# Mutating a minibinder against an archaeal rhodanese-like protein

The target was a rhodanese-like domain-containing protein from Archaea, and the starting design was a 68-residue minibinder with three helices.

Target sequence: MKIQAVLILLMINLSGCLHSAEDSDAWIRVDAKTFHANVEEMGDAFILDVRTSEEWEDDGHLEGAFLVQHDEIELELDNLPTDKDTTILLYCRSGNRSQVAAKALVTLGFTDIIELESGINGWKDAGYPVNYGA

Starting design: QMLEILEEFFAANPGLVVSDEDEREMKAVFREQRKGLSPGQIEESLAMERFFRREARRRREAARRRAQ

In silico complex, binder last:
């Protein structure tokens, strides 16, 4: 495929330093600016909020997000995408619970997980919008 | 800068249409690329993927309109 050949060449040129195997986890953590760009540009991504329903309603949540509490991920398969290659845009309040959720998603076979390192706190601090209520 | 090279590639190939299957394959390539990259390289890889997917969809939509 012509496009694949070009991208292989780009990967060869981007390859520089290798990090340790522990630094190349099955998911990545990004800042609020990068997370926002992905929310805006990846319309088929699944935005996953792993906080509580009270936080969702009272503290605000991202437009288009789905709520599954971080400790219920493995119990709520029906509320997650069936395509395990779906990009998951994952956040909690401050970045702690979302790491627990990311590990659960990896266990379930999801291959493309992007975690907001700061949680929604950093999203709000950057001035990005939230919705309130159920 | 790799994003600029990717942009120039698509500009030089205005008739190129990226199929759904090709997009899925390249998504996996981008995912594998990010393993072992620094935070700055990860950000560039994500920007490349955002451009690639946006451009692929724009071109498929344009091709669909021509076929109607």
């Amino acid at each position: 495929m012509k496009i694949q050949a070009v991208l292989i060449l780009l990967m060869i040129n981007l390859s520089g330093c290798l990090h340790s195997a522990e630094d190349s986890d099955a998911w990545i953590r990004v800042d609020a600016k990068t997370f926002h760009a992905n929310v805006e540009e990846m319309g088929d991504a699944f935005i996953l909020d792993v906080r509580t329903s009270e936080e969702w309603e009272d503290d605000g949540h991202l437009e288009g997000a789905f709520l599954v509490q971080h400790d219920e991920i493995e119990l709520e398969l029906d509320n997650l995408p069936t395509d395990k290659d779906t990009t998951i845009l994952l956040y909690c309040r401050s970045g702690n619970r979302s790491q627990v959720a990311a590990k659960a998603l990896v266990t379930l076979g999801f291959t493309d997980i992007i975690e907001l390192e700061s949680g929604i706190n950093g999203w709000k601090d950057a001035g990005y919008p939230v919705n309130y209520g159920a | 800068q790799m994003l600029e090279i990717l942009e120039e590639f698509f500009a030089a190939n205005p008739g190129l249409v990226v199929s759904d299957e090709d997009e899925r394959e390249m998504k996996a390539v981008f995912r594998e690329q990010r393993k072992g990259l620094s935070p700055g390289q990860i950000e560039e890889s994500l920007a490349m993927e955002r451009f690639f997917r946006r451009e692929a969809r724009r071109r498929r939509e344009a091709a669909r309109r021509r076929a109607q």

The binder's first two helices lay against the target's hydrophobic N-terminal helix, with binder M2, F9, D22, M26 and Q33 touching target N13, V6, I3, L7 and L14, respectively. From helix 2, K27 and R31 also reached the target loops carrying D85, T87, T111 and D112. On helix 3, I42 and L46 rested on target I28, and E49 on target M42. Binder R50 hydrogen-bonded to target N38, R54 formed a salt bridge with target E41, and R53 and R57 both paired with target D44.

All structures and binding changes here were computed by modelling each variant, and none was measured.

## Step 1: Q41Y/R53N

With Q41Y/R53N, predicted affinity for the target fell. Binder Q41 had made no lasting contact, whereas R53 had been paired with target D44. Asparagine is too short and lacks the charge to reproduce that salt bridge, which may explain the loss. However, the variant could not be placed reliably on the target, and the tyrosine may have contributed. The starting design remained the running best.

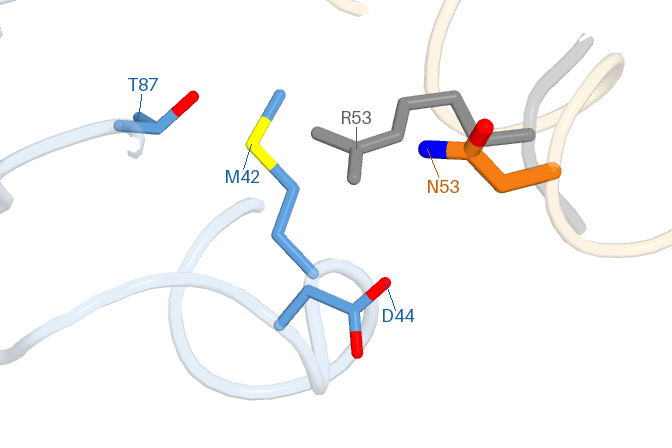
R53N near target M42, D44 and T87, with the old side chain in gray, the new one in orange and target residues in blue. Throughout, dashed lines are the polar contacts of just the one model drawn; the description keeps to bonds found in a majority of the models.

## Step 2: E44K

My read on E44K was probably no real difference in modelled affinity. Neither glutamate nor lysine at this helix 3 position held a contact with the target, which likely explains why the charge reversal mattered so little. The mutation was not kept.

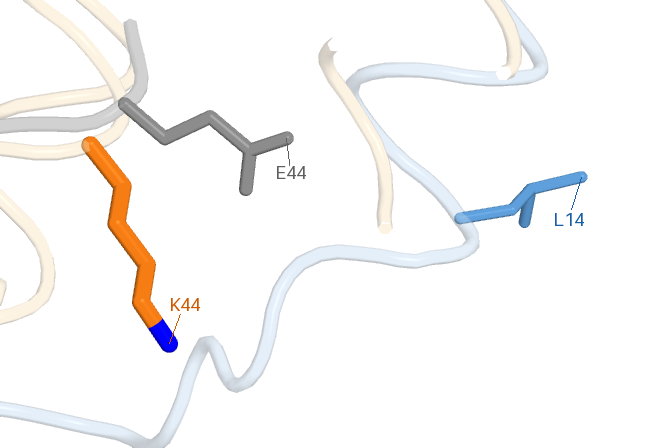
E44K shown with target L14.

## Step 3: R57V

The R57V variant was expected to bind less tightly than the running best. Binder R57, farther along helix 3, had formed a salt bridge with target D44, and the valine variant had no dependable binding pose. Valine cannot pair with a carboxylate and is also less favorable in a helix, so either property could have mattered. R57 stayed.

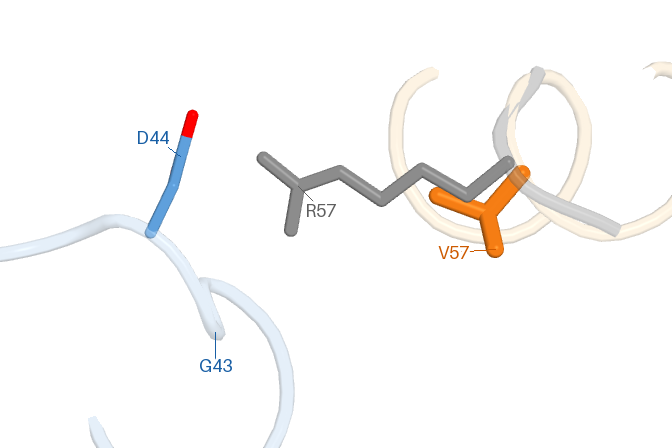
R57V beside target G43 and D44.

## Step 4: E25R/L46F

With E25R/L46F, predicted affinity rose sharply. Binder L46 had touched only target I28, but F46 lay against I28, V30, T34, N38, M42 and I114. The larger aromatic side chain appeared to fill a mostly nonpolar patch that leucine had left partly uncovered. On helix 2, E25 had lacked a regular partner, while R25 rested against target Q4.

The pose also shifted. Binder L16, F30 and R34 picked up target I3, M11 and I28, respectively, and K27 lost its hydrogen bond to target T87. The ring offered the more obvious explanation, but neither mutation was tried alone. Both were carried forward in the new running best.

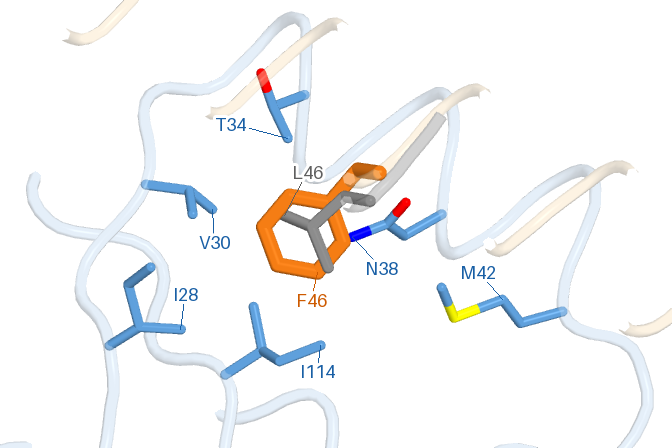
L46F among target I28, V30, T34, N38, M42 and I114.

## Step 5: K35L

I read K35L as a large loss in predicted affinity. Binder K35, in the loop after helix 2, had lain against target S24, and with leucine the complex no longer modelled convincingly. S24 belongs to a polar, acidic stretch that includes target E22 and D25, which plausibly suits a flexible cation better than a hydrophobic side chain. The lysine was retained.

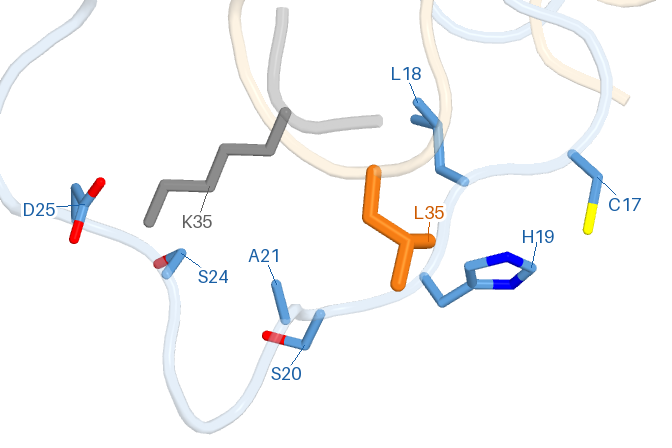
K35L, laid onto the earlier design's pose, with target C17 through A21, S24 and D25.

## Step 6: E49D

The E49D variant was predicted to bind far less tightly than the running best. Binder E49 had leaned on target M42 despite sitting near the like charge of target D112. Aspartate left the pose uncertain. It keeps the negative charge while giving up a methylene and some helix propensity, so it may have lost the packing without relieving the repulsion. It was dropped.

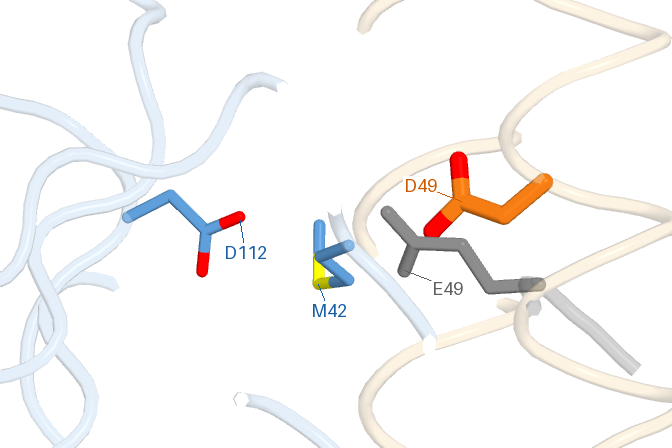
E49D next to target M42 and D112.

## Step 7: L6Y/R50N

With L6Y/R50N, computed affinity decreased. On helix 1, L6 had touched target L7, whereas Y6 found no consistent partner. On helix 3, N50 preserved the hydrogen bond to target N38 and the packing against E41 and M42, but lost arginine's contact with A37 and its salt bridge to E41.

The binder moved as well. Its D22 left target I3, and F46 left target I28 and V30. In exchange, binder K27 engaged target T87 and D112, and E43 paired with target K33. These polar gains apparently did not offset the losses, although the cost could not be assigned to either mutation. Neither was kept.

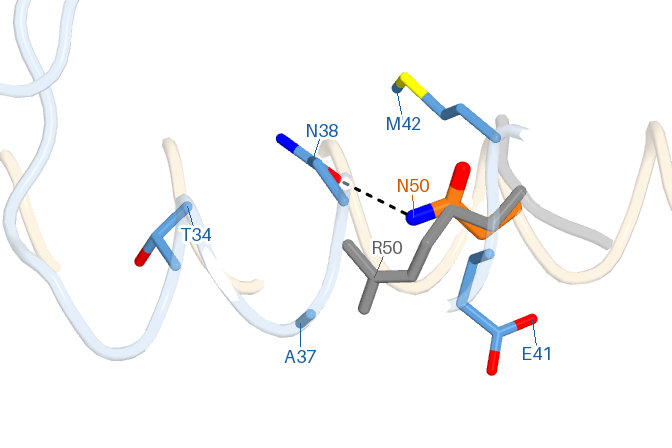
R50N facing target T34, A37, N38, E41 and M42.

## Step 8: F30Y/E43T

My read on F30Y/E43T was a steep drop in modelled affinity. Binder F30 had sat against target M11, and E43 had hydrogen-bonded to target T34. The variant gave no trustworthy pose. Tyrosine may have pushed a hydroxyl into a nonpolar contact, or threonine may have been too short to reach T34. The running best was unchanged.

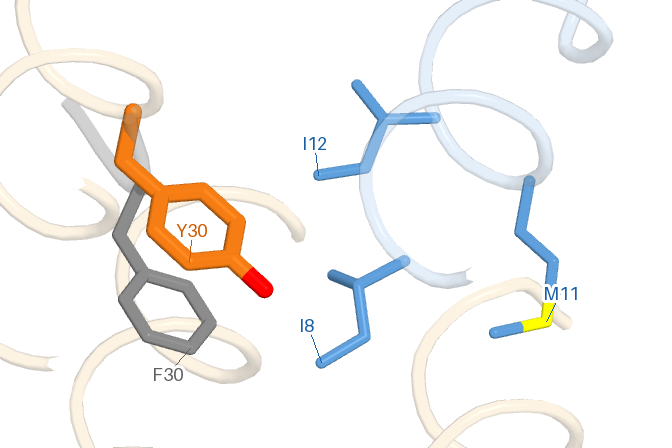
F30Y alongside target I8, M11 and I12.

## Step 9: K27E/K35R

The K27E/K35R variant was expected to bind much more weakly than the running best. Binder K27 had only grazed target D85, T87 and D112, while K35 had touched target S24. No reliable placement emerged for the variant. A glutamate facing those aspartates could well be repelled, but arginine at 35 was not tested separately and could not be cleared. Both lysines stayed.

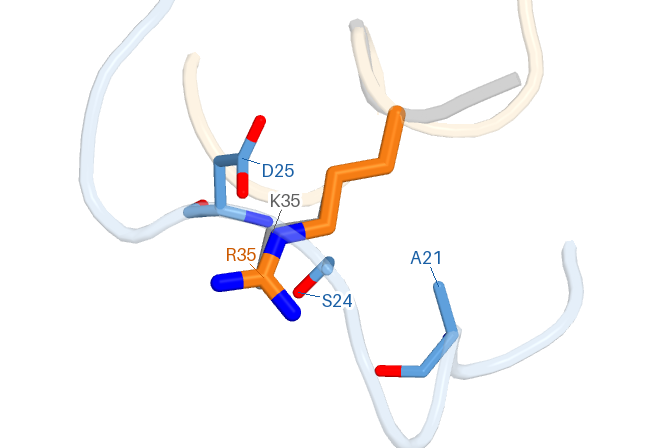
K35R, overlaid on the earlier design's pose, near target A21, S24 and D25.

## Step 10: R34E

With R34E, predicted affinity fell heavily. Binder R34, at the end of helix 2, had rested on target I28, and the glutamate variant could not be positioned with any certainty. The mutation may have removed the packing supplied by arginine's long side chain while bringing negative charge toward an acidic target. It was set aside.

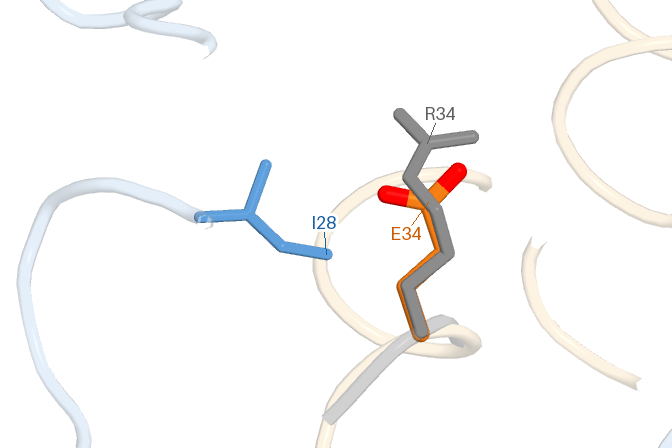
R34E beside target I28, with the variant laid onto the earlier design's pose.

## Step 11: V29I

I read V29I as a major loss in computed affinity. Binder V29 had touched M11 on the target's N-terminal helix, whereas I29 touched I8 instead. An extra carbon might disturb a snug fit between helices, but trading one hydrophobic contact for another did not explain so large an effect. Valine was retained.

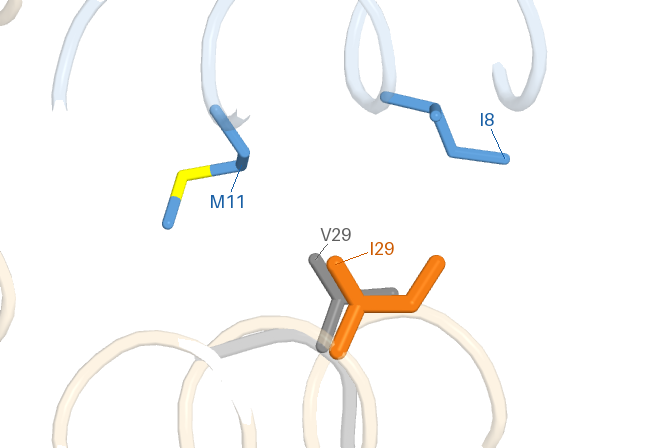
V29I with target I8 and M11.

## Step 12: R25N/V29W

The R25N/V29W variant was predicted to bind far less tightly than the running best. Both positions kept their partners, N25 against target Q4 and W29 against target M11. Elsewhere, binder F30 lost target M11, and R53 lost its packing on target M42 and its hydrogen bond to T87, while K27 regained a bond to T87. Together with V29I, this suggested little room for extra bulk at 29, though N25 may have shared responsibility. Neither mutation was adopted.

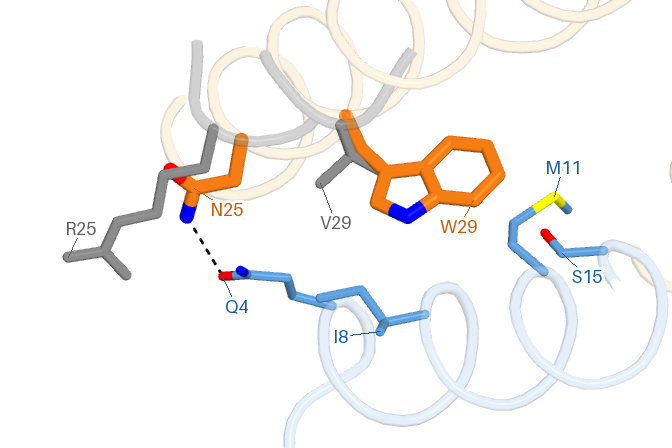
V29W and R25N with target Q4, I8, M11 and S15.

## Step 13: M2L

With M2L, modelled affinity dropped sharply. Binder M2, near the start of helix 1, had lain against target L14, and the leucine variant lacked a credible pose. Methionine's flexible, unbranched chain may have fitted where leucine could not, but one peripheral contact was a thin explanation for the size of the loss. M2 stayed.

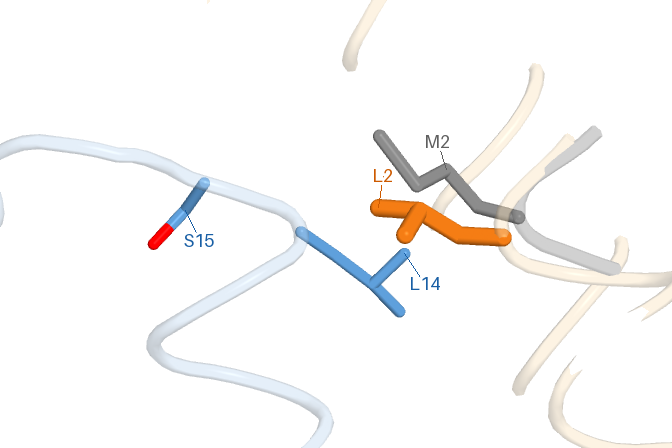
M2L, superimposed on the earlier design's pose, near target L14 and S15.

## Step 14: E32R

My read on E32R was a large gain in predicted affinity. Binder E32, late in helix 2, had made no persistent contact, and R32 only brushed target H19. The clearer changes came elsewhere: binder K27 hydrogen-bonded to target T87, and K35 formed a salt bridge with target E22. Replacing a negative charge with a positive one may have helped this end of the helix settle near the target's acidic stretch, since the direct contact explained little. E32R joined the running best.

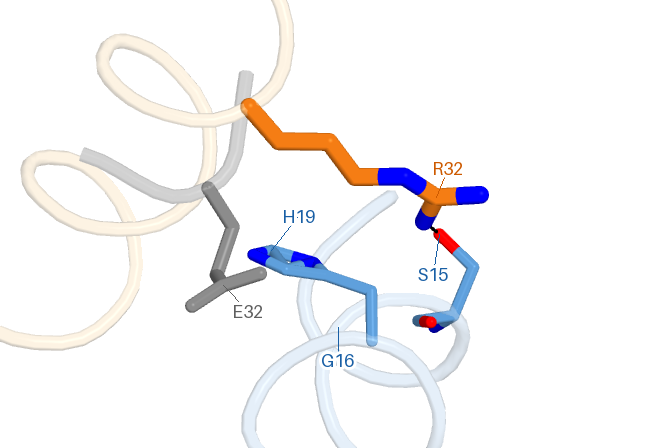
E32R near target S15, G16 and H19.

## Step 15: R25S

The R25S variant was expected to bind about as well as the running best. By this point binder R25 no longer held a regular target contact. S25 touched and hydrogen-bonded to target Q4, while binder L6, F10 and M26 gained contacts with target L7, I3 and Q4, respectively. These additions brought no clear predicted benefit, and arginine appeared dispensable in this background. R25 nevertheless remained.

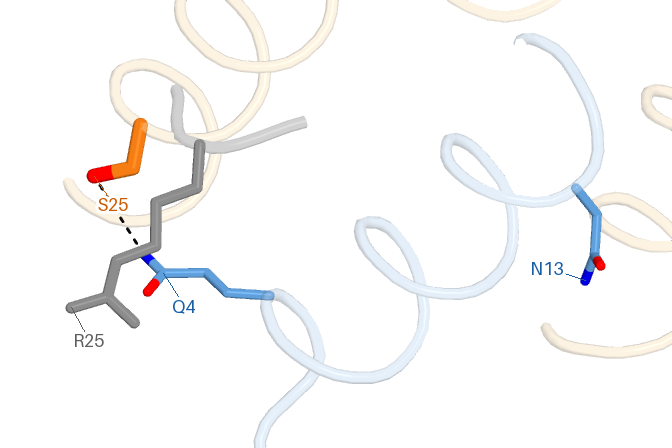
R25S with target Q4 and N13.

## Step 16: K27R

With K27R, predicted affinity increased. Arginine preserved lysine's hydrogen bonds to the target's D85 backbone and T87, along with the salt bridge to D112. Binder R31 additionally paired with target D112, and Q33 reached target L18. The broader guanidinium group may have supported the same polar network with better geometry, letting nearby residues settle. The mutation was kept.

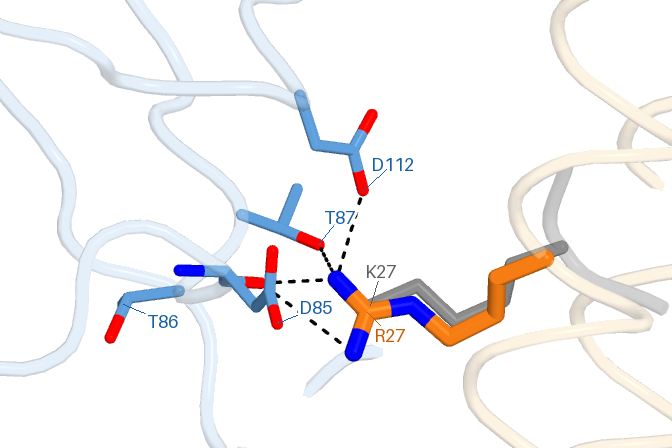
K27R facing target D85, T86, T87 and D112.

## The resulting design

The overall best carried E25R/K27R/E32R/L46F. It had a confidently modelled interface and was predicted to bind far better than the starting design.

Final design: QMLEILEEFFAANPGLVVSDEDERRMRAVFRRQRKGLSPGQIEESFAMERFFRREARRRREAARRRAQ

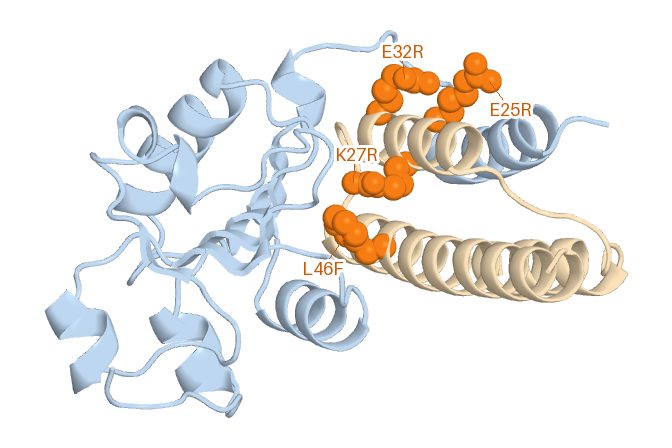
The whole final complex, with the target in pale blue, the binder in pale orange and side chains that differ from the start as orange spheres.

## What this target wants from a binder

The predictions favored nonpolar packing on two target surfaces. One was the patch around target I28, V30, M42 and I114, covered by an aromatic ring at binder 46 and bordered by R34 and I42, although F46 was only introduced as part of a pair. The other was the target's N-terminal helix, met by binder M2, L6, F9, M26, V29 and F30. Hydrophobicity alone was not enough there, since even M2L and V29I were strongly disfavored.

Around that packing, the predictions favored long, positively charged side chains. Binder R27 and R31 engaged target D112 and the neighboring loops, R32 and K35 lay near the stretch around target E22, R50 and R54 paired with target E41, and R53 and R57 paired with target D44. Positive charge was not rewarded everywhere, as binder positions 25 and 44 tolerated substitutions with little predicted change.

The predictions argued against enlarging binder V29, shortening E49, placing leucine at 35, introducing glutamate at 34 or removing the arginine at 57. Less certainly, because these came in pairs, they also argued against glutamate at 27, tyrosine at 6 or 30, threonine at 43 and asparagine at 50 or 53.